Fitting a nanobody to a helical face of TyeA

A surface rich in leucine and valine, with charged side chains among them, poses a double problem: a binder must cover the nonpolar groups without leaving a charge cut off from both water and a partner. Here that surface belongs to a gammaproteobacterial protein containing the type III secretion regulator domain TyeA. Every structure and binding effect described here is predicted by computation, not measured.

The target sequence is: MAYGPSELTGAVIALLEKRWVGVAEVQALLEPLPLADVARQIHFFRELKRLYRLLPVEVFGDDEQRQNLLNACQMALDLAIEREEEQQHGLG

The starting nanobody is: QWQLVESGGGLVQAGGSLRLSCTASGFTNNYLVTGWYRQTAGNEREWVAFILVNGRTAYADSVKGRFTISRDNAKNTVYLQMNSLKPEDTAVYYCATLILEDFEAKFYWGQGTPVTVSS

Backbone model:
Amino acid sequence: MAYGPSELTGAVIALLEKRWVGVAEVQALLEPLPLADVARQIHFFRELKRLYRLLPVEVFGDDEQRQNLLNACQMALDLAIEREEEQQHGLG
Amino acid sequence: QWQLVESGGGLVQAGGSLRLSCTASGFTNNYLVTGWYRQTAGNEREWVAFILVNGRTAYADSVKGRFTISRDNAKNTVYLQMNSLKPEDTAVYYCATLILEDFEAKFYWGQGTPVTVSS
């Protein structure tokens, strides 16, 4: 059974409670996601990053935490794009 | 589909109180943050208060100590209790929520509920 959208939502919500989200946390978030959904993952993280910029800093606690979460979204987006390129590169 | 319906606005004298409600259709745990903005004619919407899925709250400086945001998960409803109202609180109040669902991240708005505080 594939890891689905509700599991992703729960994982993203859980990251809000961490004091620091780094590469290990982002890789753990992405690892179980199905490769068939890579384009949707790219869209999701692009939108999430954009929407986080619209929220007041106070929602995140402080600017450092907001910036950490924005960086985490960008890292997730970059890794998802790499996965998409790898899928497309080998298909001919 | 997500819908947000505000209610509880009206006319009140300065010093009075109102409680706004925002009822959402959909899963309560699919949202990241829900809150209130307000807008006067000719101005941009300004944020007022937010409540996060984990219960943490945030308030604009102009309303701290006077407004309280709360959530009733059983009713999928977020409340804004507005006490000690001032004429400058006069605005259309909009409920807004950031939803994470089905590989989508979207920000939804309600229709707005007008609040008038007379001097």

Numbering runs sequentially along each chain and follows no antibody scheme. Each candidate is built on and compared with the template, the best design so far. Residues belong to the nanobody unless marked as the target's.

The first candidate carries p.Arg56Lys and p.Phe103Asn, and computed binding goes down. In CDR3, Phe103 lies against target Pro5, Leu8, Asp37, Arg40 and Gln41, whereas asparagine finds no lasting partner. In CDR2, lysine loses the hydrogen bond to the backbone of target Val59. The pose also shifts, so the cost is hard to assign.

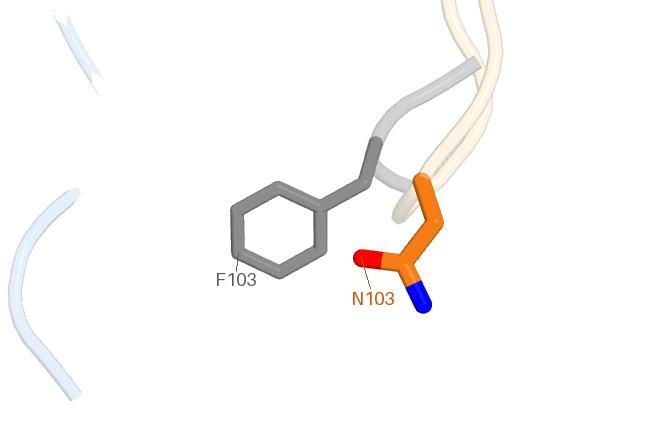
The p.Phe103Asn site with the old binder laid onto the new pose, old side chain gray and new orange; target residues, blue in close-ups, are too distant to draw. In every panel, a dashed line is a polar contact in that particular model; a bond that most other predictions lack is treated as absent in the text.

With p.Leu32Asn, p.Phe50Trp and p.Leu52Thr, computed binding falls. Tryptophan keeps the partners of Phe50, but Asn32 in CDR1 gives up packing against target Ile13, Leu16 and Tyr52, and Thr52 only grazes target Val59. Lost nonpolar cover is the likely cost.

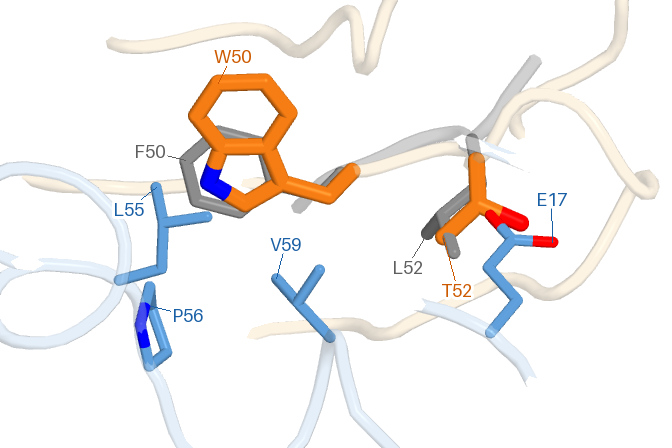
Mutations p.Phe50Trp and p.Leu52Thr with target Glu17, Leu55, Pro56 and Val59.

Pairing p.Phe103Leu with p.Ala105Gly lowers computed binding. Leu103 moves onto target Leu30 and Phe44. Ala105 nestles against target Phe44, Glu47 and Leu48, and glycine trades that fit for backbone hydrogen bonds to target Glu47 and Arg50, which apparently do not repay the losses.

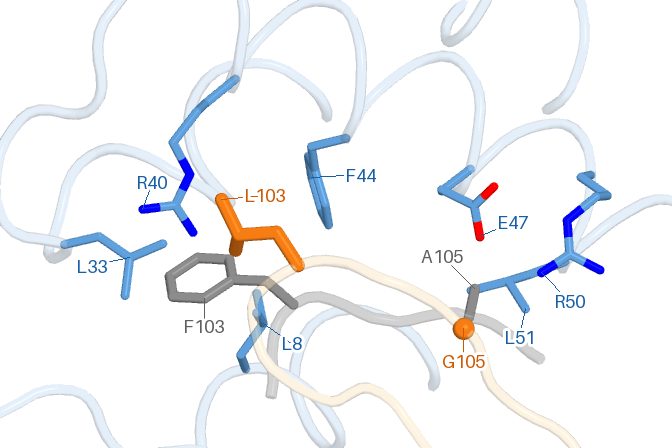
Mutations p.Phe103Leu and p.Ala105Gly with target Leu8, Phe44, Glu47 and Arg50.

Shortening two CDR3 acids, p.Glu101Asp and p.Glu104Asp, sends computed binding down. Residue 101 still skims target Thr9 and residue 104 still hydrogen-bonds to target His43, so the contacts offer no explanation.

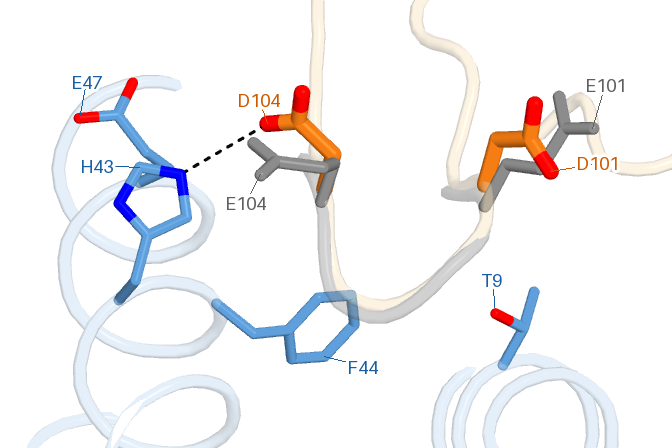
Mutations p.Glu101Asp and p.Glu104Asp with target Thr9 and His43.

With p.Leu52Lys, p.Ala58Val and p.Phe107Leu, computed binding goes up, and this becomes the template. Where Leu52 simply rests on target Val59, lysine forms a salt bridge with target Glu17 and takes over from Arg56 the hydrogen bond to that valine's backbone. Val58 stays against target Glu58, while Leu107 loses the packing on target Leu55. The lysine's two polar links seem the likeliest benefit, though it is not tested alone.

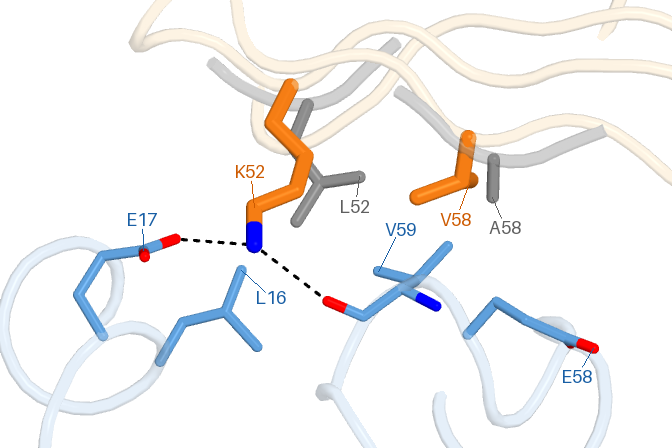
Mutations p.Leu52Lys and p.Ala58Val with target Glu17, Glu58 and Val59.

The mutations p.Tyr31Phe and p.Asn54Ser leave computed binding about level, and neither is kept. Either ring only brushes target Ile13, and serine preserves the hydrogen bond to target Glu17.

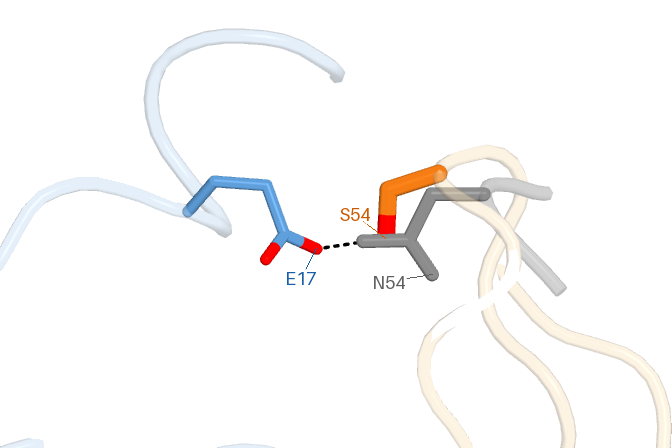
Mutation p.Asn54Ser beside target Glu17.

Combining p.Asn54Ser with p.Ala105Pro makes little difference to computed binding, so the template stands. Serine again bonds to target Glu17, and proline takes alanine's place against target Phe44, Glu47 and Leu48, suggesting room for its compact ring.

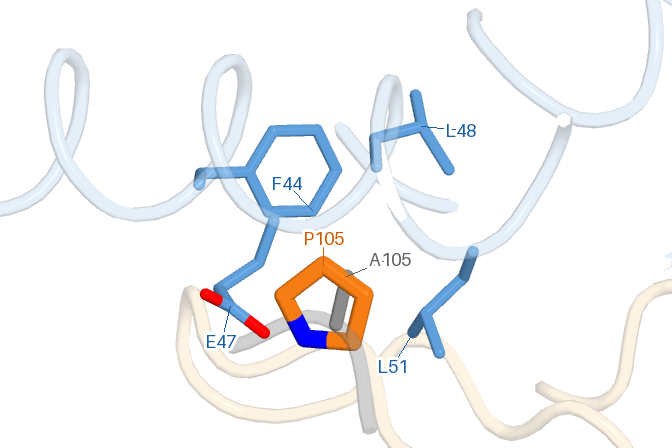
Mutation p.Ala105Pro with target Phe44, Glu47, Leu48 and Leu51.

After p.Ala105Thr and p.Lys106Ile, computed binding drops sharply. Residue 106 hardly meets the target in either form. Thr105 hydrogen-bonds to the backbone of target Phe44 in place of packing on it, and reaches target Leu51. A branched, polar side chain may sit poorly in this largely nonpolar recess.

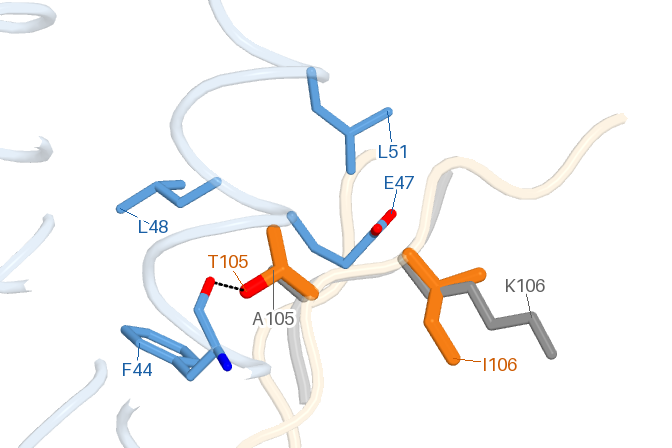
Mutations p.Ala105Thr and p.Lys106Ile with target Phe44, Glu47, Leu48 and Leu51.

The candidate with p.Val33Ala and p.Ala105Pro shows a large fall in computed binding. Ala33 no longer reaches target Leu55, and Asp102 loses its salt bridge to target Arg40. Since proline keeps its packing and is tolerated alongside Ser54, suspicion falls on the shortened residue 33.

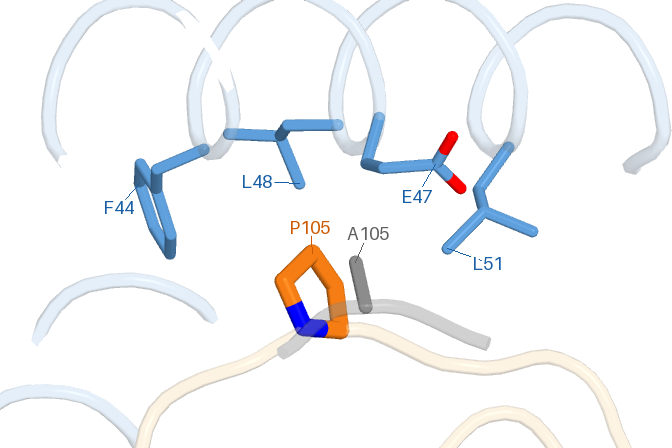
Mutation p.Ala105Pro beside target Phe44, Glu47, Leu48 and Leu51.

Together, p.Asn30Asp, p.Leu100Ile and p.Phe103Tyr bring computed binding down. Ile100 still contacts target Val12 and Phe44 but lacks the backbone hydrogen bond to target Thr9. Tyr103 leaves target Arg40 and bonds to the backbone of target Tyr3, while Asp30 stays peripheral. CDR3 may be seated less well.

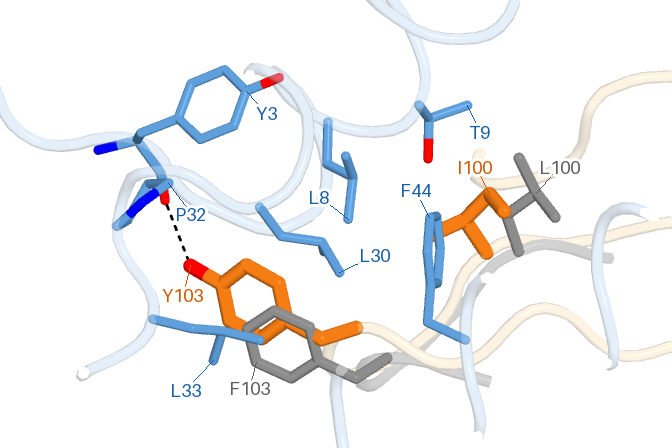
Mutations p.Leu100Ile and p.Phe103Tyr with target Tyr3, Leu8, Thr9 and Phe44.

With p.Lys52Met and p.Asp102Tyr, computed binding declines. The salt bridges to target Glu17 and Arg40 both vanish, along with these residues' hydrogen bonds, leaving methionine on target Val59 and tyrosine on target Tyr3. Packing seems a poor substitute for at least one of those charge pairs.

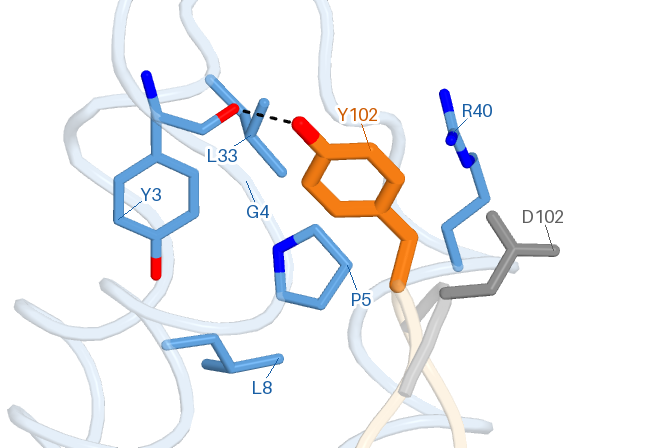
Mutation p.Asp102Tyr with target Tyr3, Leu8 and Arg40.

Introducing p.Leu98Ile and p.Ala105Leu cuts computed binding steeply. Residue 98 exchanges target Tyr52 for Leu55, residue 105 exchanges target Phe44 for Leu51, and Leu100 loses its bond to target Thr9. Leucine may be too bulky for alanine's niche, displacing the loop.

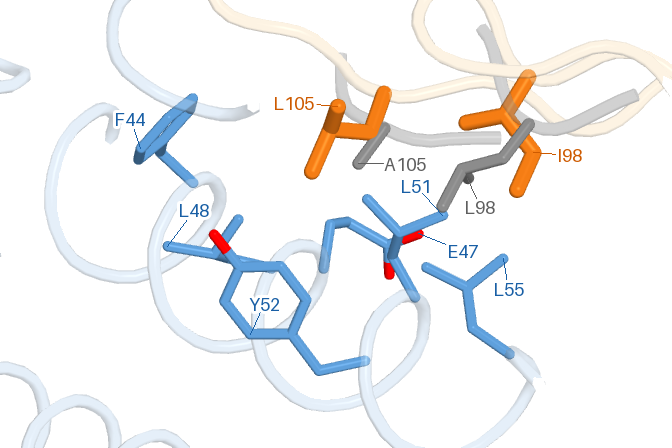
Mutations p.Leu98Ile and p.Ala105Leu with target Phe44, Leu51, Tyr52 and Leu55.

The pair p.Val53Gly and p.Ala105Pro raises computed binding, and both enter the template. Proline keeps alanine's partners, and residue 53 still only skirts target Ile13. Leu32 slides from target Leu16 and Tyr52 to Thr9 and Val12, Asn30 meets target Pro5, and Leu100 loses its backbone bond to target Thr9. Proline brings no gain in its other pairings, so glycine may be letting the loops settle, alone or in concert with it.

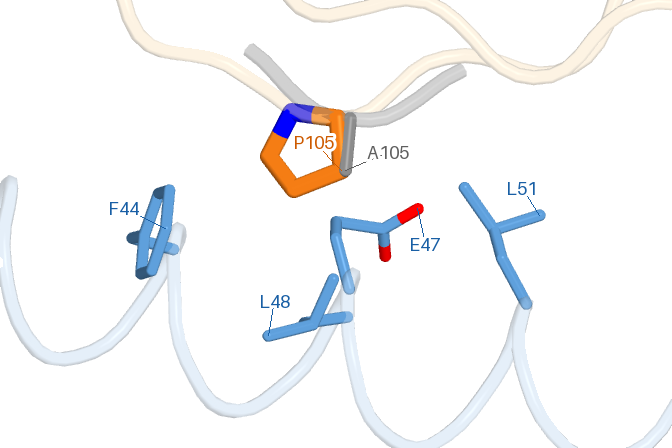
Mutation p.Ala105Pro among target Phe44, Glu47, Leu48 and Leu51.

With p.Asn54Glu, p.Asp102Gln and p.Phe103Ile, computed binding goes far down. Glu54 replaces a hydrogen bond to target Glu17 with acid against acid, probably a repulsive arrangement. Gln102 has no stable contact, and Ile103 keeps target Leu8 and gains Arg40 but abandons target Gly4, Pro5 and Leu33.

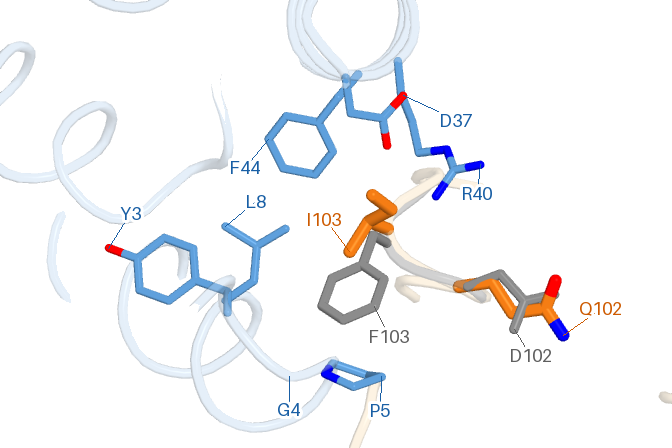
Mutations p.Asp102Gln and p.Phe103Ile with target Gly4, Pro5, Leu8 and Arg40.

Next come p.Asn30Ser, p.Leu32Phe and p.Phe103Leu, and computed binding plunges. Phe32 leaves target Thr9 and Val12 for Leu16 and Tyr52, residues 30 and 103 both release target Pro5, and Arg56 loses a salt bridge to target Glu17. The larger ring at 32 may force this rearrangement.

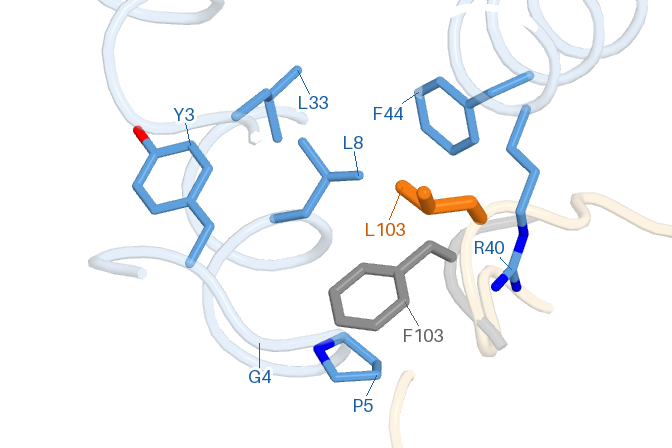
Mutation p.Phe103Leu with target Pro5, Leu8, Arg40 and Phe44.

Under p.Asn30Ser and p.Tyr31Phe, computed binding holds roughly steady and the template is unchanged. Ser30 contacts target Thr9 instead of Pro5, and residue 31 remains marginal. Serine is therefore an unlikely cause of the preceding drop.

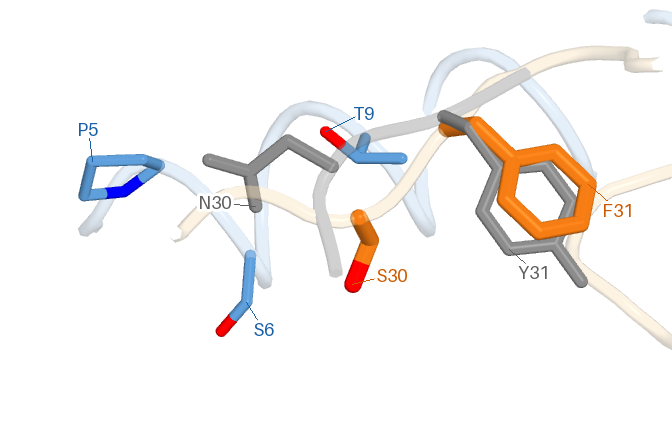
Mutations p.Asn30Ser and p.Tyr31Phe with target Pro5, Ser6 and Thr9.

The mutations p.Asn29Val and p.Pro105Leu greatly reduce computed binding. Residue 29 has little contact to lose, but Leu105 leaves target Phe44 and Glu47 for Val12 and Leu51, and Leu98 comes off target Tyr52. Excess bulk at 105 is again the plausible cause.

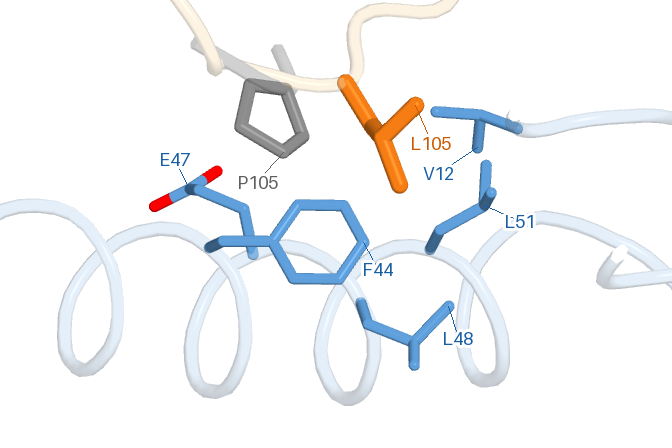
Mutation p.Pro105Leu with target Val12, Phe44, Glu47 and Leu51.

With p.Asn30Val, p.Asp102Trp and p.Phe103Leu, computed binding is about the same, and none is retained. Val30 stays on target Pro5, Trp102 loses only a glancing contact with target Arg40, and Leu103 keeps just target Leu33. The ring at 103 thus appears dispensable in this setting.

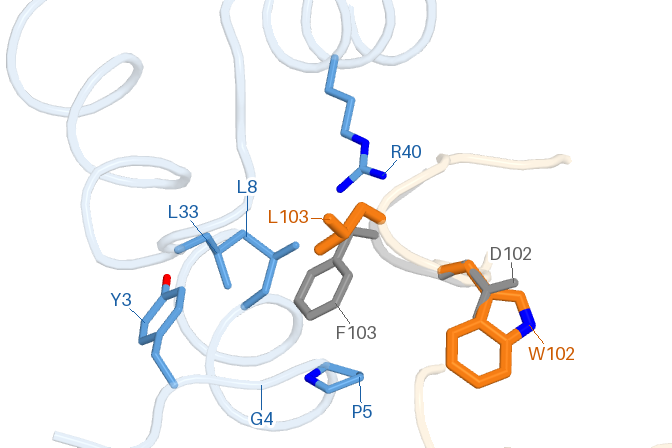
Mutations p.Asp102Trp and p.Phe103Leu with target Pro5, Leu8, Leu33 and Arg40.

Combining p.Leu32Ile and p.Glu104Gln lifts computed binding, and both are kept. Ile32 narrows its packing to target Val12. Glu104 only leans on target His43, while glutamine adds packing on target Phe44 and hydrogen bonds to the backbones of target Arg40 and Phe44. An amide can donate to backbone carbonyls where a carboxylate cannot, which may explain the pair's gain.

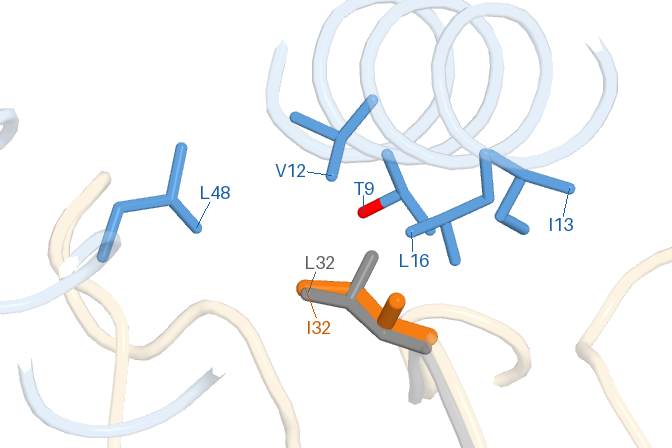
Mutation p.Leu32Ile with target Thr9, Val12, Ile13 and Leu16.

That candidate is the best overall, with a confidently modelled interface and computed binding far above the start. It carries p.Leu32Ile, p.Leu52Lys, p.Val53Gly, p.Ala58Val, p.Glu104Gln, p.Ala105Pro and p.Phe107Leu.

Its sequence is: QWQLVESGGGLVQAGGSLRLSCTASGFTNNYIVTGWYRQTAGNEREWVAFIKGNGRTVYADSVKGRFTISRDNAKNTVYLQMNSLKPEDTAVYYCATLILEDFQPKLYWGQGTPVTVSS

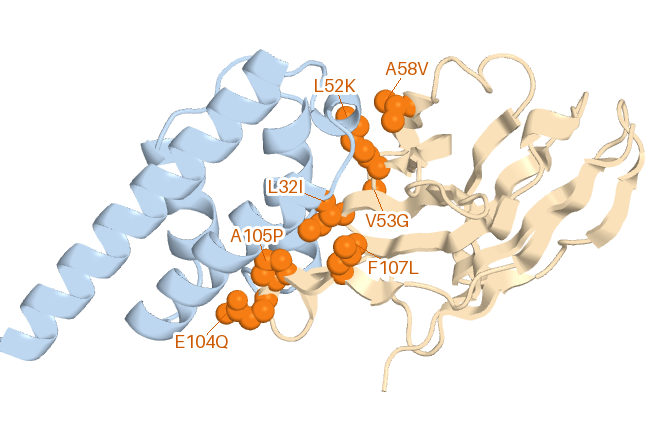
The final complex, target pale blue and nanobody pale orange, with side chains that differ from the start as orange spheres.

The predictions favor closely sized nonpolar contacts joined to well-matched polar ones, although grouped mutations make each preference an inference. Position 105 suits compact proline or alanine against target Phe44, Glu47 and Leu48. Aliphatic residues at 32, 33, 98 and 100 cover target Leu8, Val12, Leu51, Tyr52 and Leu55, while Trp47 and Phe50 meet target Pro56. Position 103 takes phenylalanine, or in one setting leucine, near target Leu33. Target Glu17 is best served by lysine at 52 and a neutral hydrogen-bond donor at 54, and the target backbone at Arg40 and Phe44 by glutamine at 104. Glycine is welcome at 53, and positions 30 and 31 allow some variety. The predictions disfavor leucine, threonine or glycine at 105, alanine at 33, asparagine or phenylalanine at 32, and an acid facing target Glu17.